Engineer: The target is a DNA-binding transcriptional regulator of the ArsR family, from Mycobacteriales: MGRASADPPHTPSLVHPAAPDQAHLDAATGTFRMLSDPTRLHILWLLADAEADVSALIEAVGASRTAVSQHLAKLRFTGLVETRREGRRIIYRIRDGHLARLVREGLNHADHVVTGEPPHS

The starting nanobody, numbered sequentially along its chain, is: QVQLVETGGGLVQPGGSLRLSCTASGFTFSNSIEYWVRQAPGKGLEWLSGIDDDGEFTSYARSVKGRFTISRDNAKNTLYLQMNSLQPDDTAVYFCVKEGFDDELDKEVQYWGQGTQVTVSS

In silico complex, binder last:
Amino acid sequence: MGRASADPPHTPSLVHPAAPDQAHLDAATGTFRMLSDPTRLHILWLLADAEADVSALIEAVGASRTAVSQHLAKLRFTGLVETRREGRRIIYRIRDGHLARLVREGLNHADHVVTGEPPHS
Amino acid sequence: QVQLVETGGGLVQPGGSLRLSCTASGFTFSNSIEYWVRQAPGKGLEWLSGIDDDGEFTSYARSVKGRFTISRDNAKNTLYLQMNSLQPDDTAVYFCVKEGFDDELDKEVQYWGQGTQVTVSS
């Protein structure tokens, strides 16, 4: 689920580590649930690198146009991606740099699982 | 072809409740994101609420949050809007809307029902 539109405070209380409350756990698990579909994860990985339109994503992912469009609609609905119009095209991008890093780190971890190589930075 | 048919509108007194239904056909409802939108007399369109394909994620406009509840029954191809604490400014035509993609235009599009009238008046 996308974040509510509340403004952050000038002196944010989120600087120190605190135990997450239920609202934060719900938001985080919602995000992980969105990441758990292989096609959606692939789309987000591509968008973490650069913004793209639907045609570029279809070509890169190799899924049907209908499937990619449905995943993008869900990603936009939940607030994980945003759009802008560029002529006739709709350009998709990840809203939050934290999401982009999460996606990259998840796939970096998966690479270590698949290849068996030791972690490195 | 995509068809969306809203029912359940009518006349209700202030403070009352109504449940709107939207019956869908011509597409796989369980793969679709749905919205409720309304248009008050002489006003523009107002997005009210949305629900994702399996009902896990919902969203509400500030004007209706706490009073309206969106839900879906994928076995019946039906979207619902439970409206409580209705007031005269909730008077509007209420539309069911579906996201889609138009291959010829290479863009996202929306499909709309014909709407159902809700009138809140004493």

Analyst: All structures and effects on binding here are computed, not measured.

Engineer: Will G50D with L105H let the binder engage the target more strongly?

Analyst: No, far less strongly, by prediction. Binder G50 in CDR2 grazes target F77, and L105 in CDR3 grazes target R88. The variant has no reliable pose. A charge beside an aromatic ring may be costly, but neither replacement is isolated.

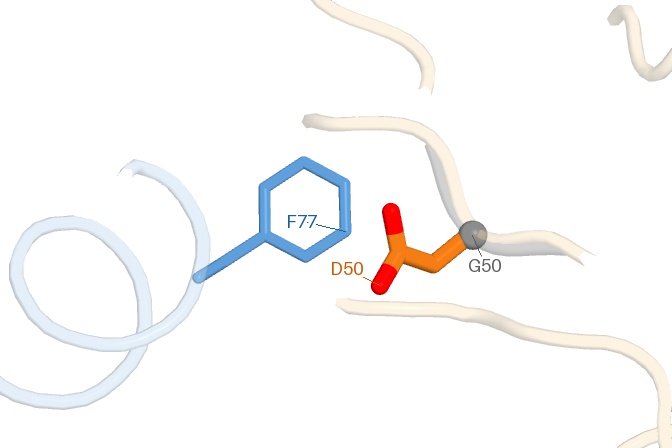
G50D near target F77, overlaid on the parent's pose, with the old residue gray, the new one orange and the target blue. Throughout, dashed lines are the polar contacts of just the one model drawn; the text goes by what most predictions agree on, which may be fewer bonds.

Engineer: How would binding shift with D52R, F57S and F101V?

Analyst: It is predicted to weaken sharply, leaving the pose uncertain. Binder D52 forms a salt bridge with target K74, which arginine could repel. Binder F57 covers target G30, M34, F77 and T78, while binder F101 meets target V54, R65 and S69. Smaller side chains probably underfill both patches.

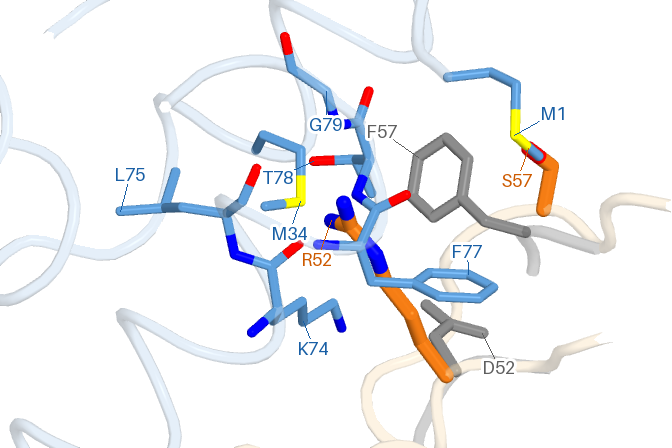
D52R and F57S overlaid on the parent's pose, near target M34, K74, F77 and T78.

Engineer: How does a variant with D52R, F101N and E108A stack up against the parent?

Analyst: Far behind in predicted binding, with no dependable placement. Besides reversing the charge at 52 and removing the ring at 101, it drops the carboxylate that pairs with target R76 and hydrogen-bonds to target Y92. Any of these could contribute.

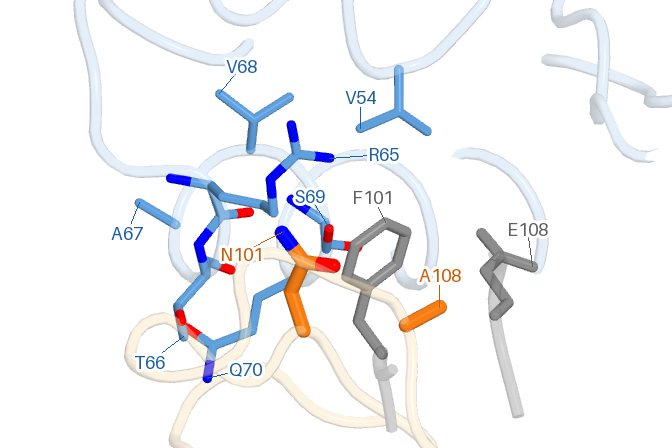
E108A and F101N overlaid on the parent's pose, near target V54, R65 and S69.

Engineer: Is binding lower or higher after G50D with F101L?

Analyst: Much lower in the model, and the pose is unresolved. Leucine stays hydrophobic but lacks phenylalanine's flat face. Both variants containing G50D fare badly, which casts suspicion on that aspartate without proving it responsible.

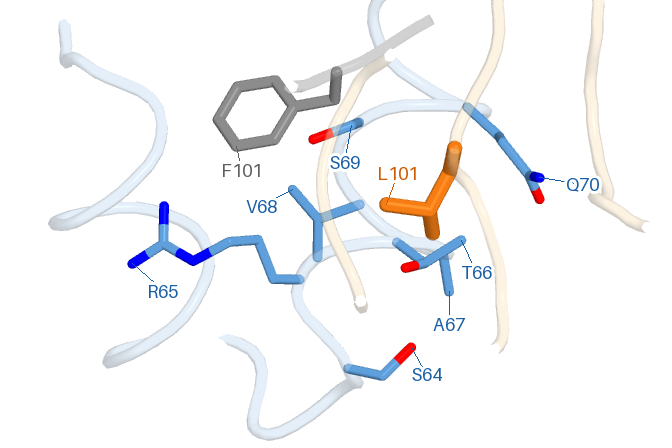
F101L overlaid on the parent's pose, near target R65 and S69.

Engineer: If the parent acquires E108W, which way does binding move?

Analyst: Upward, the prediction says, so this becomes the parent. Binder position 108 in CDR3 trades its polar links to target R76 and Y92 for contact with target A73. Binder F57 also takes over from binder I33 against target K74. Covering a small nonpolar residue with a broad ring apparently outweighs the lost salt bridge.

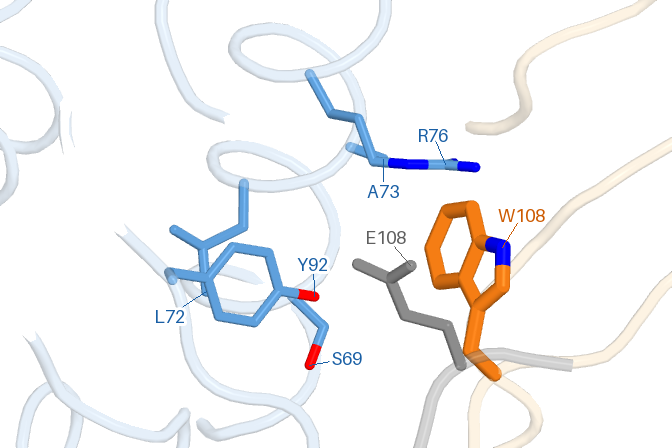
E108W with target L72, A73, R76 and Y92.

Engineer: Stronger or weaker with I51T, F57L and D103I?

Analyst: Much weaker, as modelled, with no trustworthy pose. In the parent, I51 brushes target F77, F57 spreads across the patch around it, and D103 hydrogen-bonds to target T66. Losing the ring or that bond might explain the drop.

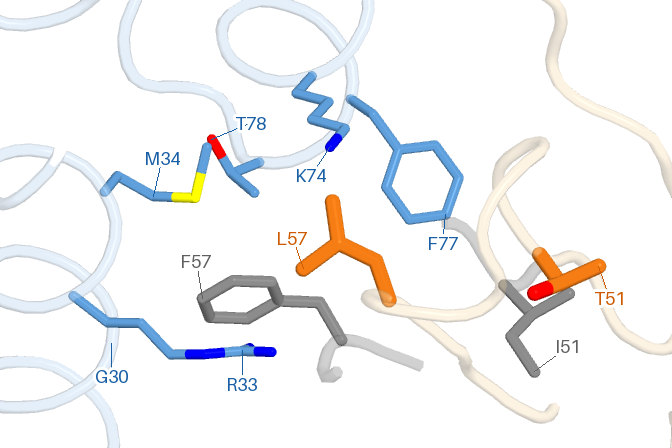
F57L and I51T with target G30, M34, F77 and T78.

Engineer: Will I33V make the binder hold on more strongly?

Analyst: No, predicted binding is weaker. In CDR1, isoleucine rests against target F77, and valine meets both target A73 and F77. Binder D52 and D103 also gain packing with target K74 and T66, respectively. These contacts don't explain the decline.

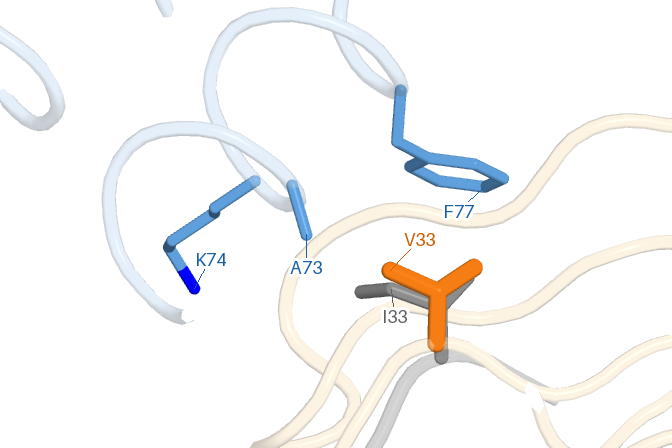
I33V with target A73, K74 and F77.

Engineer: How would binding shift with S32Y and I33V together?

Analyst: It is expected to weaken greatly. Binder position 33 still meets target F77, and neither serine nor tyrosine at 32 makes lasting contact. Since I33V alone costs less, S32Y seems to add harm, perhaps by altering the loop's shape.

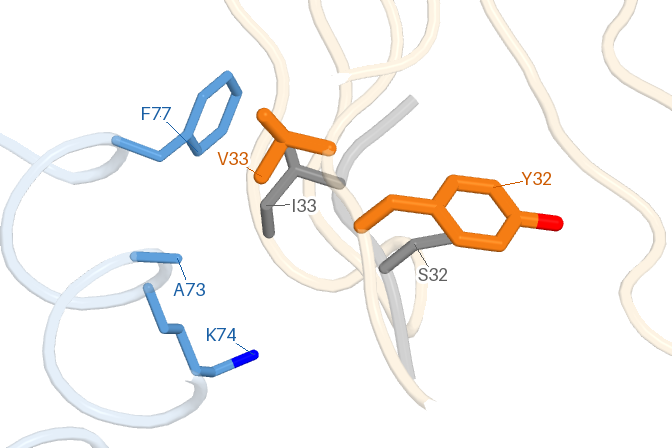
I33V and S32Y with target A73, K74 and F77.

Engineer: Where does a variant with I33V, D103F and Q110Y stand against the parent?

Analyst: Far ahead in computed binding, and all three replacements carry forward. Binder position 103 exchanges its hydrogen bond to target T66 for a ring lying against target R65 and S69. Binder V33 adds target A73, and position 110, previously out of steady contact, skims target R76.

Binder D106 loses its salt bridge to target R65 but gains contact with target R89 and backbone-mediated hydrogen bonds with target R85 and I90. CDR3 may sit better overall. Because I33V alone hurts, the gain probably depends on one or both of its companions.

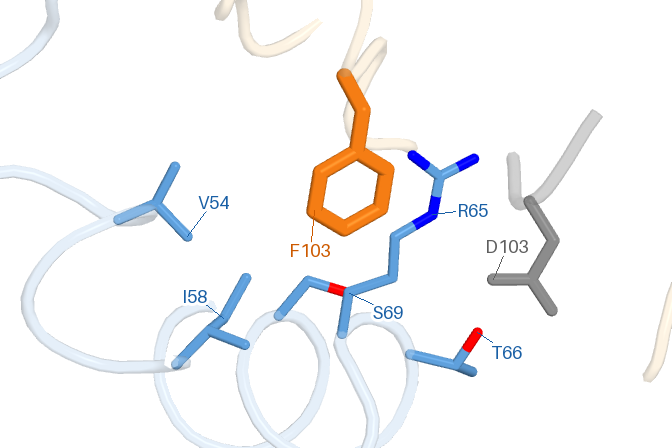
D103F near target R65, T66 and S69, with the old binder overlaid on the new pose.

Engineer: Is binding lower or higher after D52A and D54F?

Analyst: Far lower, by prediction, and the binder cannot be placed reliably. Both aspartates pair with target K74, and D52 also lies against target F77. Nonpolar replacements probably deprive that lysine of much of its countercharge.

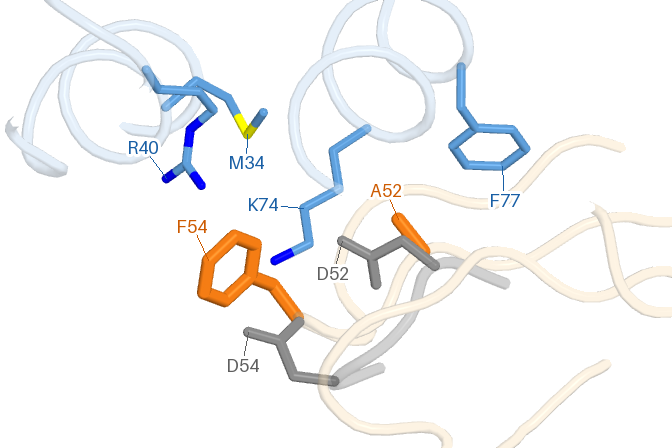
D54F and D52A with target K74 and F77.

Engineer: Suppose the parent takes T58I, F103L and W108Y. Which way does binding go?

Analyst: Steeply downward in the model. The parent's W108 now lies against target L72, A73, R76 and Y92. Tyrosine keeps the hydrogen bond to Y92 and reaches target I90, but loses packing with L72 and Y92. Leucine at 103 keeps target R65 but loses S69, while position 58 still only grazes target F77. Binder V33 and F101 also lose target A73 and V54, respectively, suggesting a looser fit overall.

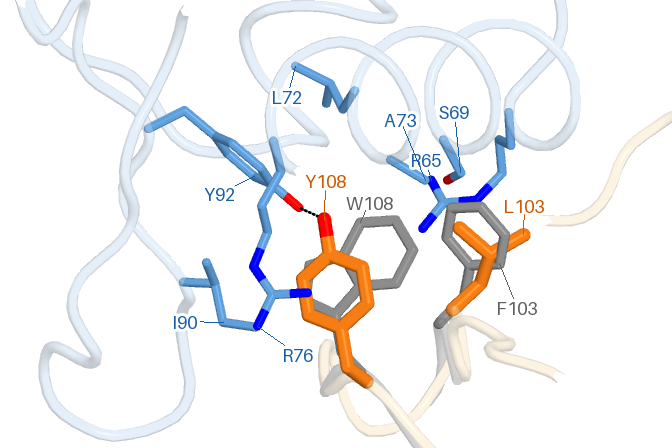
W108Y and F103L with target R65, S69, L72, A73 and Y92.

Engineer: Which word fits D53W, T58Y and L105A: stronger or weaker?

Analyst: Weaker, by a wide predicted margin. Binder D53's salt bridge to target K74 gives way to a tryptophan that only brushes target Q70 and K74. Positions 58 and 105 stay marginal, and binder D106 loses target R89. Binder E56 gains a salt bridge to K74 and F57 reaches target R33, apparently without compensating.

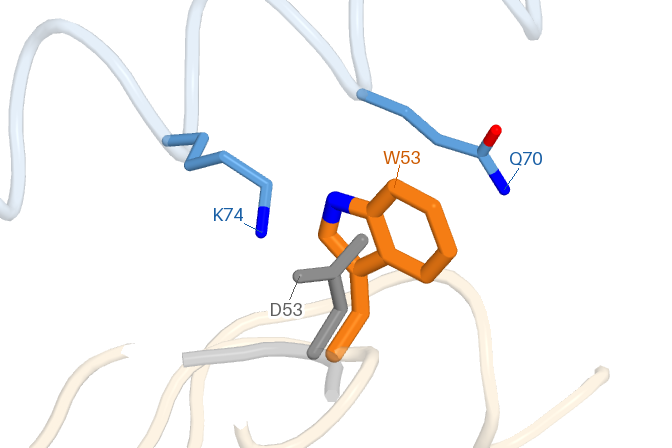
D53W with target Q70 and K74.

Engineer: Will F57L with T58P tighten the binder's grip?

Analyst: No, the computed grip is far weaker, with no settled pose. Leucine may cover less of the target's M34 and F77 patch than phenylalanine does. Binder T58 hardly meets the target, but proline there could distort the neighbouring backbone.

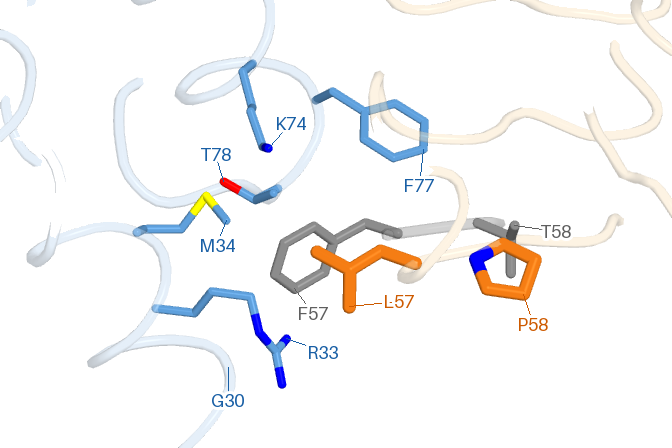
F57L and T58P with target G30, M34, F77 and T78.

Engineer: How would binding respond to E34M and K107D?

Analyst: It is predicted to strengthen, and both join the parent. Binder K107 only skims target R85 and I90, whereas aspartate forms a salt bridge with R85 and rests against I90. Turning like charges into an opposite pair is a plausible reason. Binder position 34 makes no steady contact either way, though an indirect contribution remains possible.

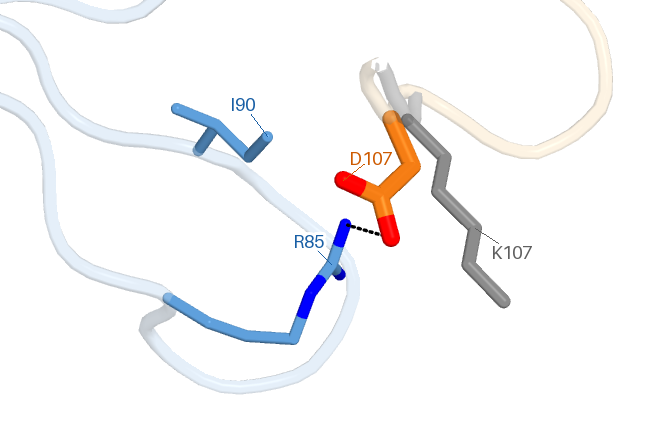
K107D with target R85 and I90.

Engineer: How does the N31D variant compare with the parent?

Analyst: Roughly level in predicted binding, so the parent keeps N31. Both side chains lie against target Q70, and aspartate adds a hydrogen bond to it. That bond may only repay the cost of drawing a charge away from water.

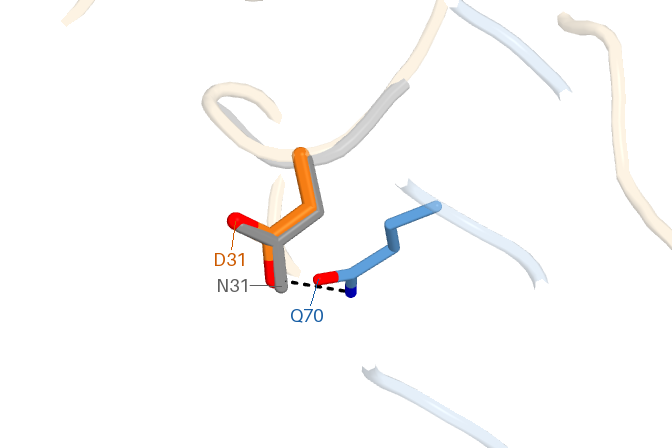
N31D with target Q70.

Engineer: Is binding lower or higher after F101N alone?

Analyst: Much lower, as computed. Phenylalanine sits against target V54 and S69, while asparagine holds no stable contact. Binder W108 also loses target L72 and A73, and D106 loses its hydrogen bond to target R85. New contacts, including W108 with R85, don't make up the difference. The ring at 101 probably helps anchor the whole of CDR3.

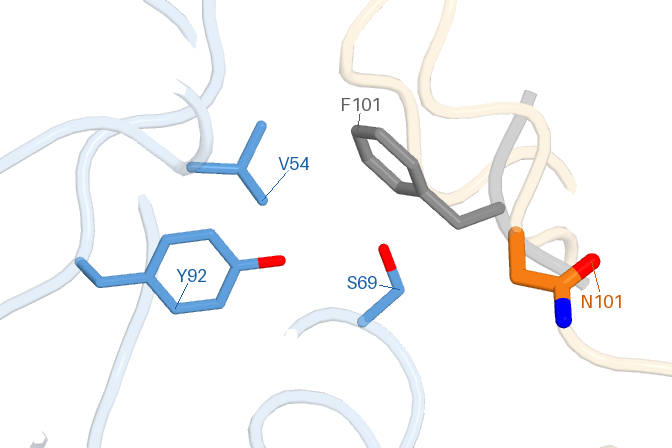
F101N with target V54, S69 and Y92.

Engineer: If the parent acquires G50Y, E56W and F103V, where does binding head?

Analyst: Sharply downward, by prediction, with the pose in doubt. Tyrosine at 50 may crowd target F77, tryptophan cannot keep binder E56's salt bridge to target R33, and valine offers less surface to target R65 and S69. Their effects can't be separated.

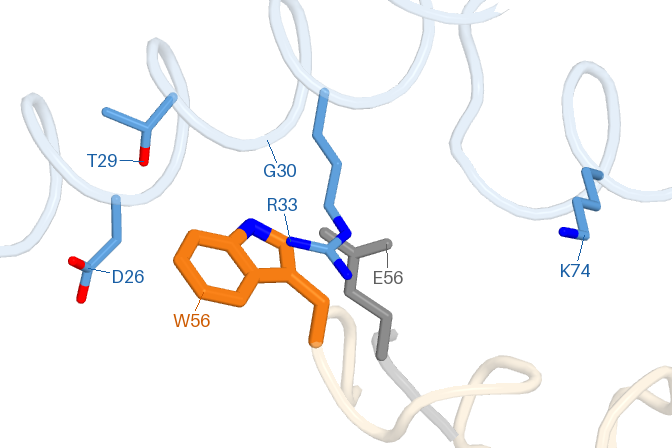
E56W with target G30, R33 and K74.

Engineer: Which design ranks best overall?

Analyst: The one carrying I33V, E34M, D103F, K107D, E108W and Q110Y. It has a confidently modelled interface and is predicted to bind far better than the start: QVQLVETGGGLVQPGGSLRLSCTASGFTFSNSVMYWVRQAPGKGLEWLSGIDDDGEFTSYARSVKGRFTISRDNAKNTLYLQMNSLQPDDTAVYFCVKEGFDFELDDWVYYWGQGTQVTVSS

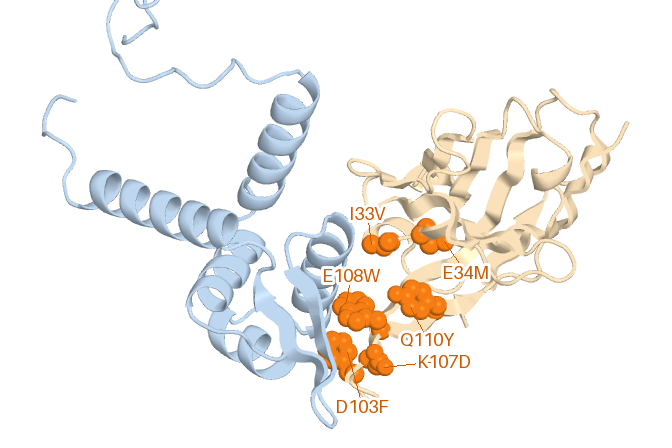
The whole final complex, with the target pale blue, the binder pale orange and side chains that differ from the start as orange spheres.

Engineer: What does this target want from a binder?

Analyst: The predictions favor large aromatic side chains against its helices: binder F57 on target G30, M34, F77 and T78, F101 on target V54 and S69, F103 on target R65 and S69, and W108 on target L72, A73 and R76. Single replacements support 101 and 108, while the evidence for 57 and 103 comes from combinations.

They also favor acids facing the target's basic residues: binder D52, D53 and D54 around target K74, E56 at target R33 and D107 at target R85. Binder E99 pairs with target R76, and D106 hydrogen-bonds to the target's strands, though neither is varied.

Predicted binding suffers in variants that shrink those rings, strip the acids around target K74, put charge or bulk at binder G50, or put tyrosine at binder S32, so those are the changes to avoid.